# Tuning an antibody Fv against an EthD domain protein

The target was a bacterial EthD domain-containing protein. The site was a largely helical surface mixing charged and hydrophobic side chains.

Target sequence: MVKLIFCLRRKPGMSPQDFRDYWANHHAPLVQKHARALGIQRYVQSYTLPSSGFSRIADARGAPEAFDGVAELWFTSTSDMKERGATEEGRAAGRALLEDEARFIDLARSPLWISEEKEFL

Starting Fv: VH: QVQLVESGGGSVQPGRSLRLSCEASGFTFDDYEMHWVRQPPGKGLEWVSSISKGGLVTAYADSVKGRFTISRDNARNSLYLQMNSLRLEDTAFYYCAKDYSDNPDIPDALGYWGQGTLVTVSS VL: QSVLTQPPSASGTPGQRVTISCSGSSSDIDGALVYWYQQLPGTAPKLLIYRNDERPSGVPDRFSGSRSGTSASLAISGLRSEDEADYYCAAIPGWWRLEEVFGTGTKVTVL

In silico complex, binder last:
């Protein structure tokens, strides 16, 4: 299993509520629709909690500004991701997701990467 | 019949700007990704830039990032390339290209090309 | 900018088979589809092979493509004088990238 981690910043001018609503209610169904074609095994959205008192944890570490949320996507392997992404259905799925991401995500300020996991608990 | 007609080429000095246009016909323009590809005289093809069908996603070759801007006007069936801070190495024929696929949801190769417009950057 | 490697030239006599290689790094070609373009002198490129090995309508079956790993190949069987042109491969990435990568080009000469 490998995991794609996508740390999201909303587009300029979009409210946190509009961002979360679009992500959960418009983008997530599109991910679900294309999950089989792309080989997505699991999809999780993590929403940053506003004004919960936890900002002091970040302050104590001198951390940069939090992201608006984090998307996590699990795949069988990087080889499977590449193979499925090259199919007609995979290419169509990838383009649809990328174009939809551009509607609500500030892509230039939203890093993503592929990782592997080691569980300690 | 798919037609792509480039214009706006010409001779300019280094550091100047040009704007290329591509007029498209024979297909539903806003259903397809569009591309710019260049070819220095006597040399090979080099991808320059691409733009998604809605215009929201763009990509650029490293050699032109920060200097060139791709855009489209879907109401006018027009593709544009704004070229700023032009350099000698930007001298090339510039081709407008359309995706080969008949299915707008499935991107594919650069199947249809215009005739090209020449950009010459010289002192 | 990334580029796919092709031999600068290839030649053959009429009726012979000519093969053009195309190779790239894993980041440029792995998970991508390979395409081939023919460019006759003074003209725009023309799509010759798409998705590694498929031919558009109107392209003769003496043109064939193949793909193995990070390498691809164009073969021209039954070489004709009209095949004298420049040939470019390209890698069109899958769902991860919008970027495209061209080969260095191969000039085919018919002797």
């Amino acid at each position: 299993m490998v995991k794609l981690i996508f740390c999201l910043r909303r587009k300029p001018g979009m409210s946190p509520q509009d961002f979360r609503d679009y992500w959960a209610n418009h983008h997530a169904p599109l991910v679900q629709k294309h999950a089989r074609a792309l080989g997505i095994q699991r999809y999780v959205q993590s929403y940053t909690l506003p004004s919960s008192g936890f900002s002091r944890i970040a302050d104590a570490r001198g951390a940069p500004e939090a992201f608006d949320g984090v998307a996590e996507l699990w795949f069988t392997s990087t080889s499977d991701m590449k193979e499925r992404g090259a199919t007609e259905e995979g290419r169509a799925a990838g383009r649809a997701l990328l174009e939809d991401e551009a509607r609500f995500i500030d892509l230039a300020r939203s890093p993503l990467w592929i990782s592997e996991e080691k569980e300690f608990l | 019949q798919v037609q792509l007609v480039e214009s706006g080429g010409g001779s300019v000095q280094p550091g100047r700007s040009l704007r290329l246009s591509c007029e498209a016909s024979g297909f539903t323009f806003d259903d397809y990704e569009m591309h710019w590809v260049r070819q220095p005289p006597g040399k090979g093809l080099e991808w320059v830039s691409s733009i998604s069908k809605g215009g929201l996603v763009t990509a650029y070759a490293d050699s032109v990032k920060g200097r060139f801007t791709i855009s489209r006007d879907n109401a006018r069936n027009s593709l544009y390339l704004q070229m700023n801070s032009l350099r000698l190495e930007d001298t090339a024929f510039y081709y407008c290209a359309k995706d080969y696929s008949d299915n707008p949801d499935i991107p594919d190769a650069l199947g249809y090309w215009g005739q090209g417009t020449l950009v010459t950057v010289s002192s | 900018q990334s580029v796919l490697t092709q031999p600068p030239s290839a030649s053959g006599t009429p009726g012979q088979r000519v093969t053009i290689s195309c190779s790239g790094s894993s980041s440029d070609i792995d998970g991508a589809l390979v395409y081939w373009y023919q460019q006759l002198p003074g003209t725009a490129p023309k799509l010759l092979i798409y998705r590694n090995d498929e031919r558009p309508s109107g392209v003769p079956d003496r043109f064939s493509g193949s793909r193995s790993g990070t390498s691809a190949s164009l073969a021209i069987s039954g070489l004709r004088s009209e095949d004298e042109a420049d040939y470019y491969c390209a890698a069109i990435p899958g769902w991860w990238r919008l970027e495209e990568v061209f080969g260095t080009g191969t000039k085919v000469t018919v002797l």

HC and LC mark the antibody's heavy and light chains, each numbered sequentially. All structures and binding outcomes here were predicted, and none should be taken as an experimental result.

## 1. LC L33F and W95S

With LC L33F and W95S, the mutant came out far behind the start in the prediction. LC L33 had rested on target A86, while LC W95 lay against target L38, F75, G85 and G94 and hydrogen-bonded to the M81 backbone. The mutant had no reliable pose. Losing the broad indole was the likelier cause, though neither swap was isolated.

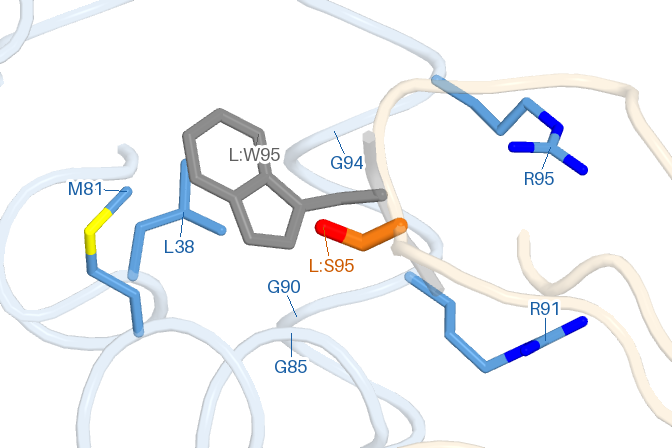
LC W95S, with the old side chain gray, the new one orange, and target residues including L38, M81, G85 and G94 blue. Throughout, dashed lines are the polar contacts of just the one model drawn; a bond that most other predictions lack is treated as absent in the text.

## 2. HC S52N and I106N, LC L33F

Combining HC S52N and I106N with LC L33F also fell far behind the start. HC I106 had packed against target E88, HC S52 had grazed target E99, and LC L33 had met target A86. The mutant could not be placed confidently, leaving the responsible swap unknown.

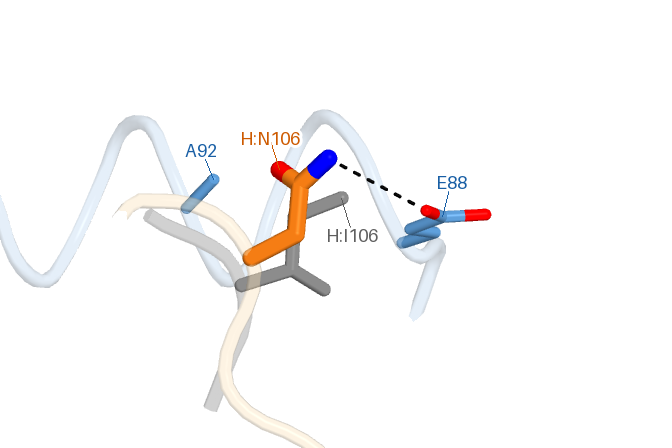
HC I106N beside target E88 and A92.

## 3. HC S52N and L56I, LC P93Y

The prediction put HC S52N and L56I with LC P93Y far behind the start. Both HC residues had skimmed target E99, and LC P93 had no stable contact. No dependable pose emerged, but removing a proline may have reshaped the loop carrying LC W95.

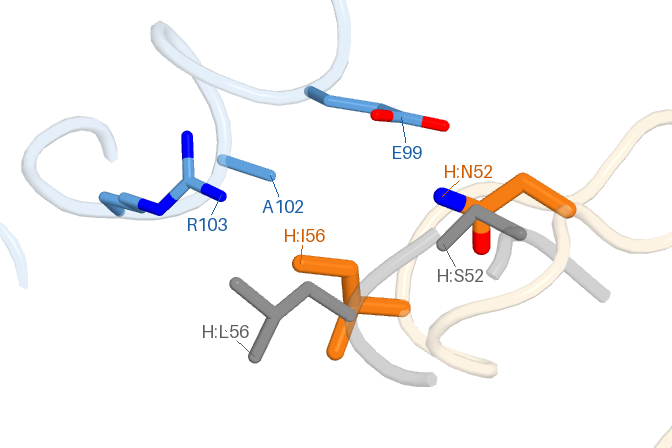
HC L56I and S52N near target E99, A102 and R103.

## 4. LC Y35F and I92V

LC Y35F with I92V came out about level with the start and was not kept. Trimming a hydroxyl and a methyl removed only glancing contacts with target R91, which apparently contributed little at this stage.

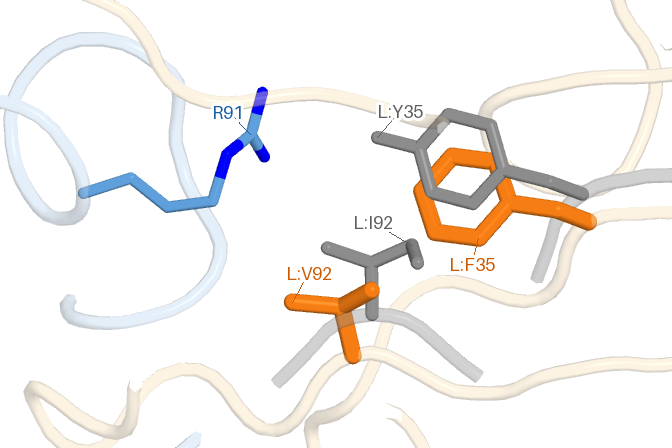
LC I92V and Y35F around target R91.

## 5. HC S52E and L56F, LC P93K

HC S52E and L56F with LC P93K trailed the start by a wide margin. The binding geometry was unresolved. A glutamate replacing the serine beside target E99 could have been repelled, although the bulkier phenylalanine or lost proline might also have been responsible.

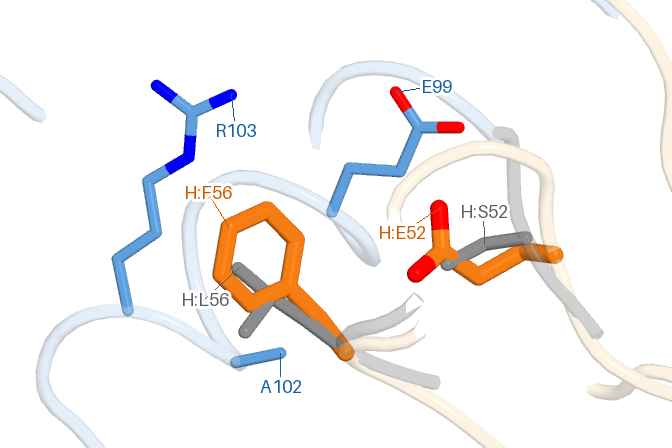
HC L56F and S52E facing target E99, A102 and R103.

## 6. HC L56Y

Alone, HC L56Y came out behind the start. The leucine had only brushed target E99, A102 and R103, and the tyrosine mutant gave no trustworthy pose. A rigid ring perhaps fitted this helical surface less well.

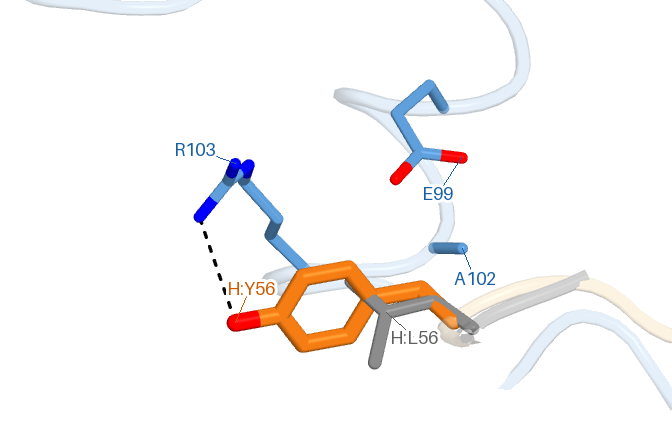
HC L56Y near target E99, A102 and R103.

## 7. HC P107A, LC L33E

HC P107A with LC L33E came out ahead in the prediction and became the best design so far. The proline had packed against target R91 and R95. Alanine sat against target R91 and A92, kept the backbone hydrogen bond to R91, and added one to the E88 backbone, plausibly through the amide hydrogen that proline lacks.

The LC swap traded packing against target A86 for a salt bridge with R91, despite bringing a negative charge near E88. The backbone of HC K53, G54 and G55 also began hydrogen-bonding to target E99. Either swap could have driven the gain.

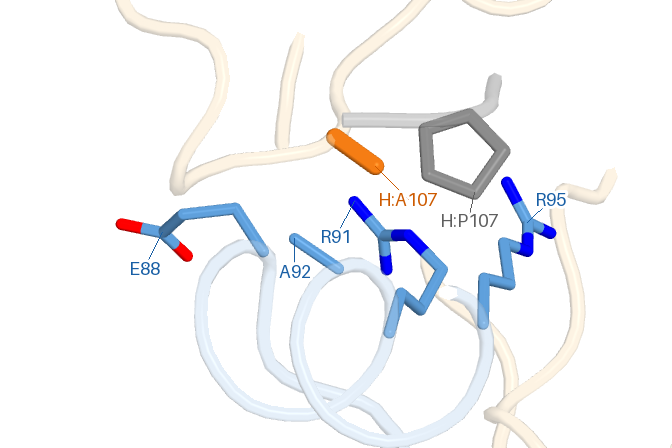
HC P107A among target E88, R91, A92 and R95.

## 8. HC G54D, LC G31S and R51T

Adding HC G54D, LC G31S and LC R51T left the mutant far behind the best design so far. HC G54 had bonded to target E99, LC R51 had formed a salt bridge with target E88, and LC G31 had scarcely reached target A86. With no reliable pose, the suspects were an acid placed beside target E99 and a positive charge withdrawn from E88.

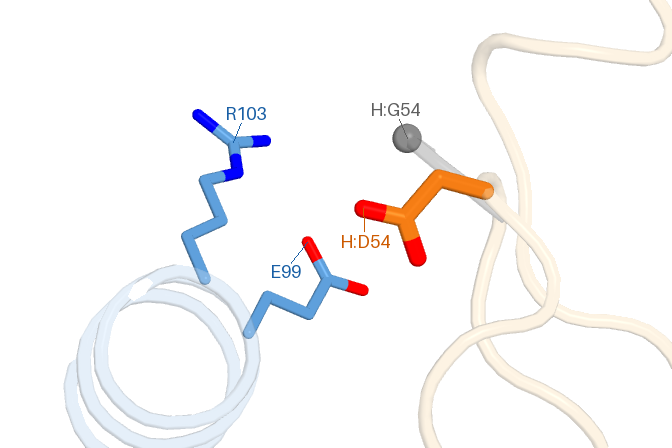
HC G54D beside target E99 and R103.

## 9. LC I92S

The single swap LC I92S finished behind mutant 7. Isoleucine had packed against target R91, whereas serine merely grazed R91 and R95. HC D108 also lost its salt bridge with target R91, and LC L98 its packing against target L98, suggesting that the smaller side chain loosened its surroundings in this background.

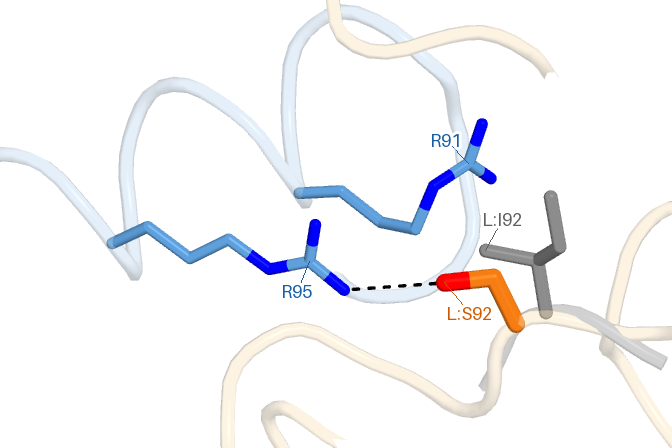
LC I92S near target R91 and R95.

## 10. HC L56I and V57I

HC L56I with V57I also came out behind mutant 7. Both positions kept their packing, and HC I57 additionally reached target A102, but the backbone at HC 53 and 56 stopped bonding to target E99. Branching closer to the backbone at HC 56 may have distorted the loop.

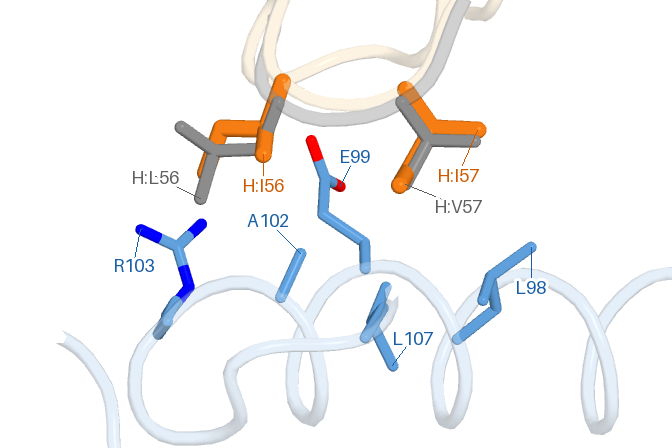
HC L56I and V57I along target L98, E99, A102 and R103.

## 11. HC S52K and A107F

With HC S52K and A107F, the prediction dropped far behind mutant 7. HC S52 had hydrogen-bonded to target E99, and HC A107 had nestled against target R91 and A92. No convincing pose remained, perhaps because these close approaches left little room for large side chains.

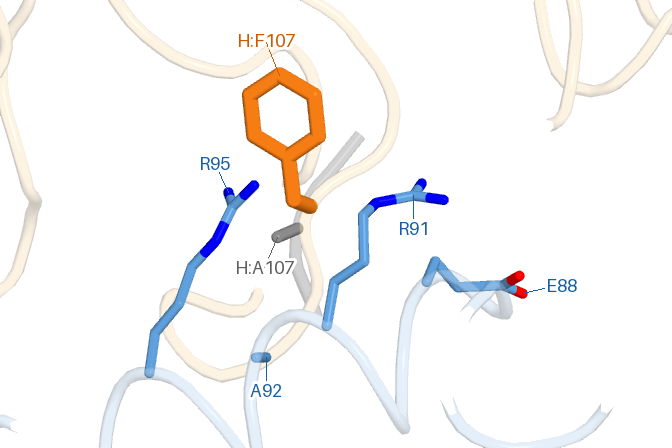
HC A107F laid onto the earlier design's pose, with target E88, R91, A92 and R95.

## 12. LC G31Y

LC G31Y moved ahead of mutant 7 and was carried forward. Glycine had hardly touched target A86, whereas tyrosine lay against target K82 and E83. Its ring probably supplied useful packing against the aliphatic stems of those charged residues.

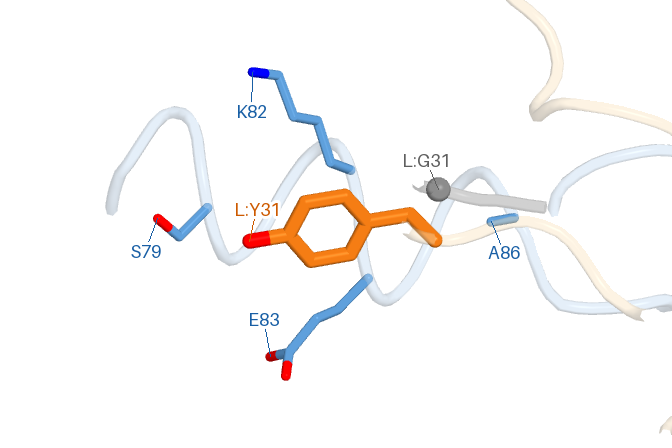
LC G31Y with target S79, K82, E83 and A86.

## 13. HC Y32H, LC I29L and I92S

Together, HC Y32H, LC I29L and LC I92S came out ahead of mutant 12, and all were kept. HC 32 and LC 29 had no steady target contact before or after, while LC S92 this time retained packing against target R91. Target R95 gained a bond to the LC R97 backbone and packing from LC L98, but lost packing from HC E33.

Since LC I92S alone had fallen behind, either its effect depended on context or the other swaps outweighed it. The contacts did not settle which.

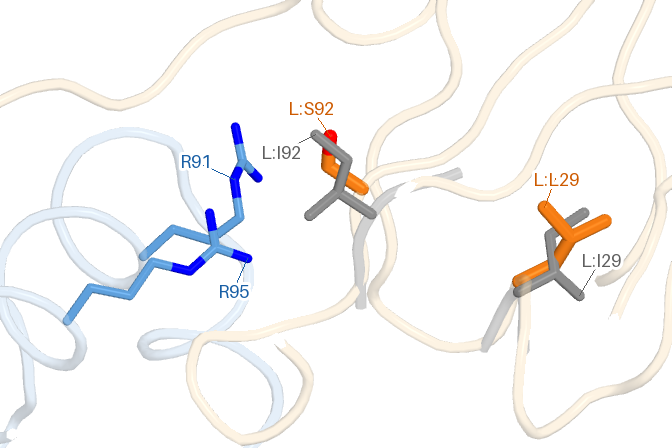
LC I92S and I29L with target R91 and R95.

## 14. HC L56W, LC Y35R

HC L56W with LC Y35R fell behind mutant 13. Tryptophan preserved the leucine's contacts, but the LC swap replaced a hydrogen bond to target R91 with a nearby positive charge. Repulsion was the readier explanation, though the tryptophan's bulk could have contributed.

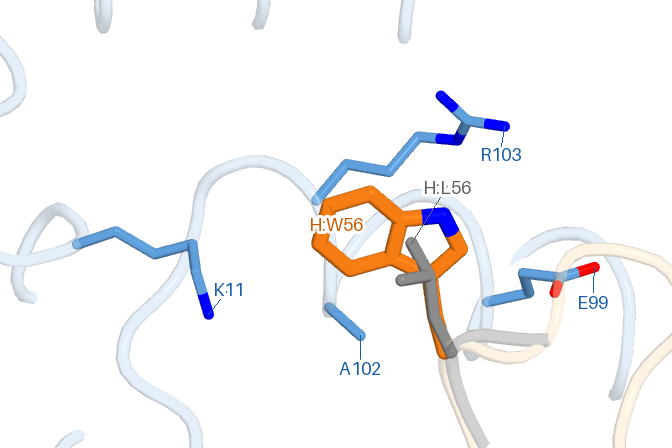
HC L56W near target K11, E99, A102 and R103.

## 15. HC D108G, LC L98N

The prediction placed HC D108G with LC L98N ahead of mutant 13, making it the best design so far. The LC leucine had packed against target R95 and L98; asparagine instead hydrogen-bonded to R95, a reasonable pairing of amide and guanidinium. HC 108 still only skimmed target E88 and R91.

Elsewhere, HC Y100 gained packing and a hydrogen bond with target E88, HC E33 regained packing against target R95, and LC E33 lost its salt bridge with target R91. Glycine may have let the HC loop resettle, but neither swap was tested alone.

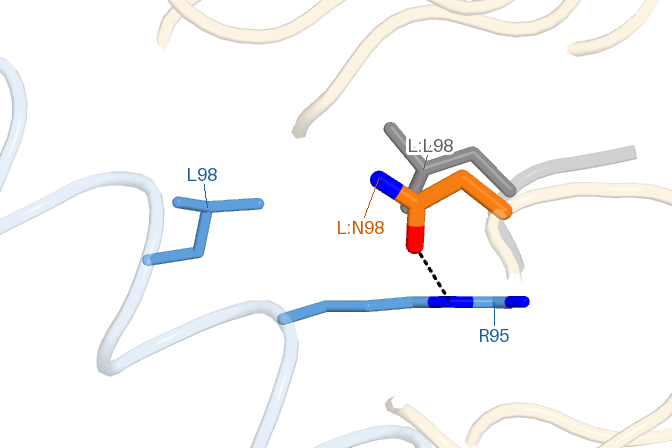
LC L98N beside target R95 and L98.

## 16. HC D105Y, LC R97H and E99D

HC D105Y with LC R97H and E99D came out behind mutant 15. The HC swap exchanged a salt bridge with target K33 for a hydrogen bond to it and packing against K33 and H34. LC H97 gained a backbone bond to target R95, while LC D99 lost a faint contact there. The lost charge pair may have outweighed the additions.

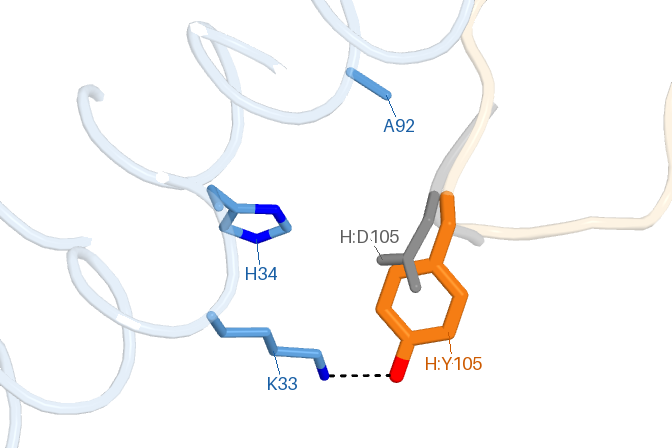
HC D105Y near target K33, H34 and A92.

## The final design and what the target wanted

Mutant 15 was the best overall, far ahead of the start and with a confidently predicted interface. It carried HC Y32H, P107A and D108G, and LC I29L, G31Y, L33E, I92S and L98N.

Final Fv: VH: QVQLVESGGGSVQPGRSLRLSCEASGFTFDDHEMHWVRQPPGKGLEWVSSISKGGLVTAYADSVKGRFTISRDNARNSLYLQMNSLRLEDTAFYYCAKDYSDNPDIAGALGYWGQGTLVTVSS VL: QSVLTQPPSASGTPGQRVTISCSGSSSDLDYAEVYWYQQLPGTAPKLLIYRNDERPSGVPDRFSGSRSGTSASLAISGLRSEDEADYYCAASPGWWRNEEVFGTGTKVTVL

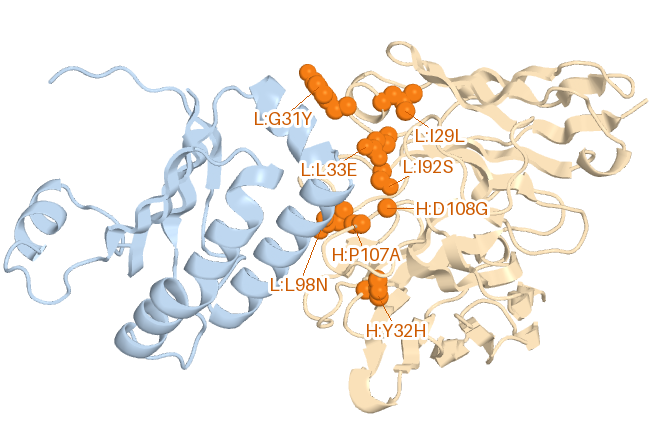
The final complex, target pale blue and binder pale orange, with side chains that differ from the start as orange spheres.

The predictions favored polar partners for the target's helical charges. Target E88 took LC R51, HC Y100 and the backbone of a small HC A107. Target R91 hydrogen-bonded to LC Y35, and target R95 paired with acidic HC E33 and the amide of LC N98. Target E99 was held by HC S52 and the backbone of HC G54, G55 and L56. Aromatic packing came from LC Y31, W95 and W96 around target K82, E83, G85 and G94.

The predictions also favored keeping serine at HC 52, glycine at HC 54, leucine at HC 56 and aspartate at HC 105. Mostly on the evidence of combined swaps, they argued against bulk at HC 107, a positive charge at LC 35, and shrinking LC R51 or W95.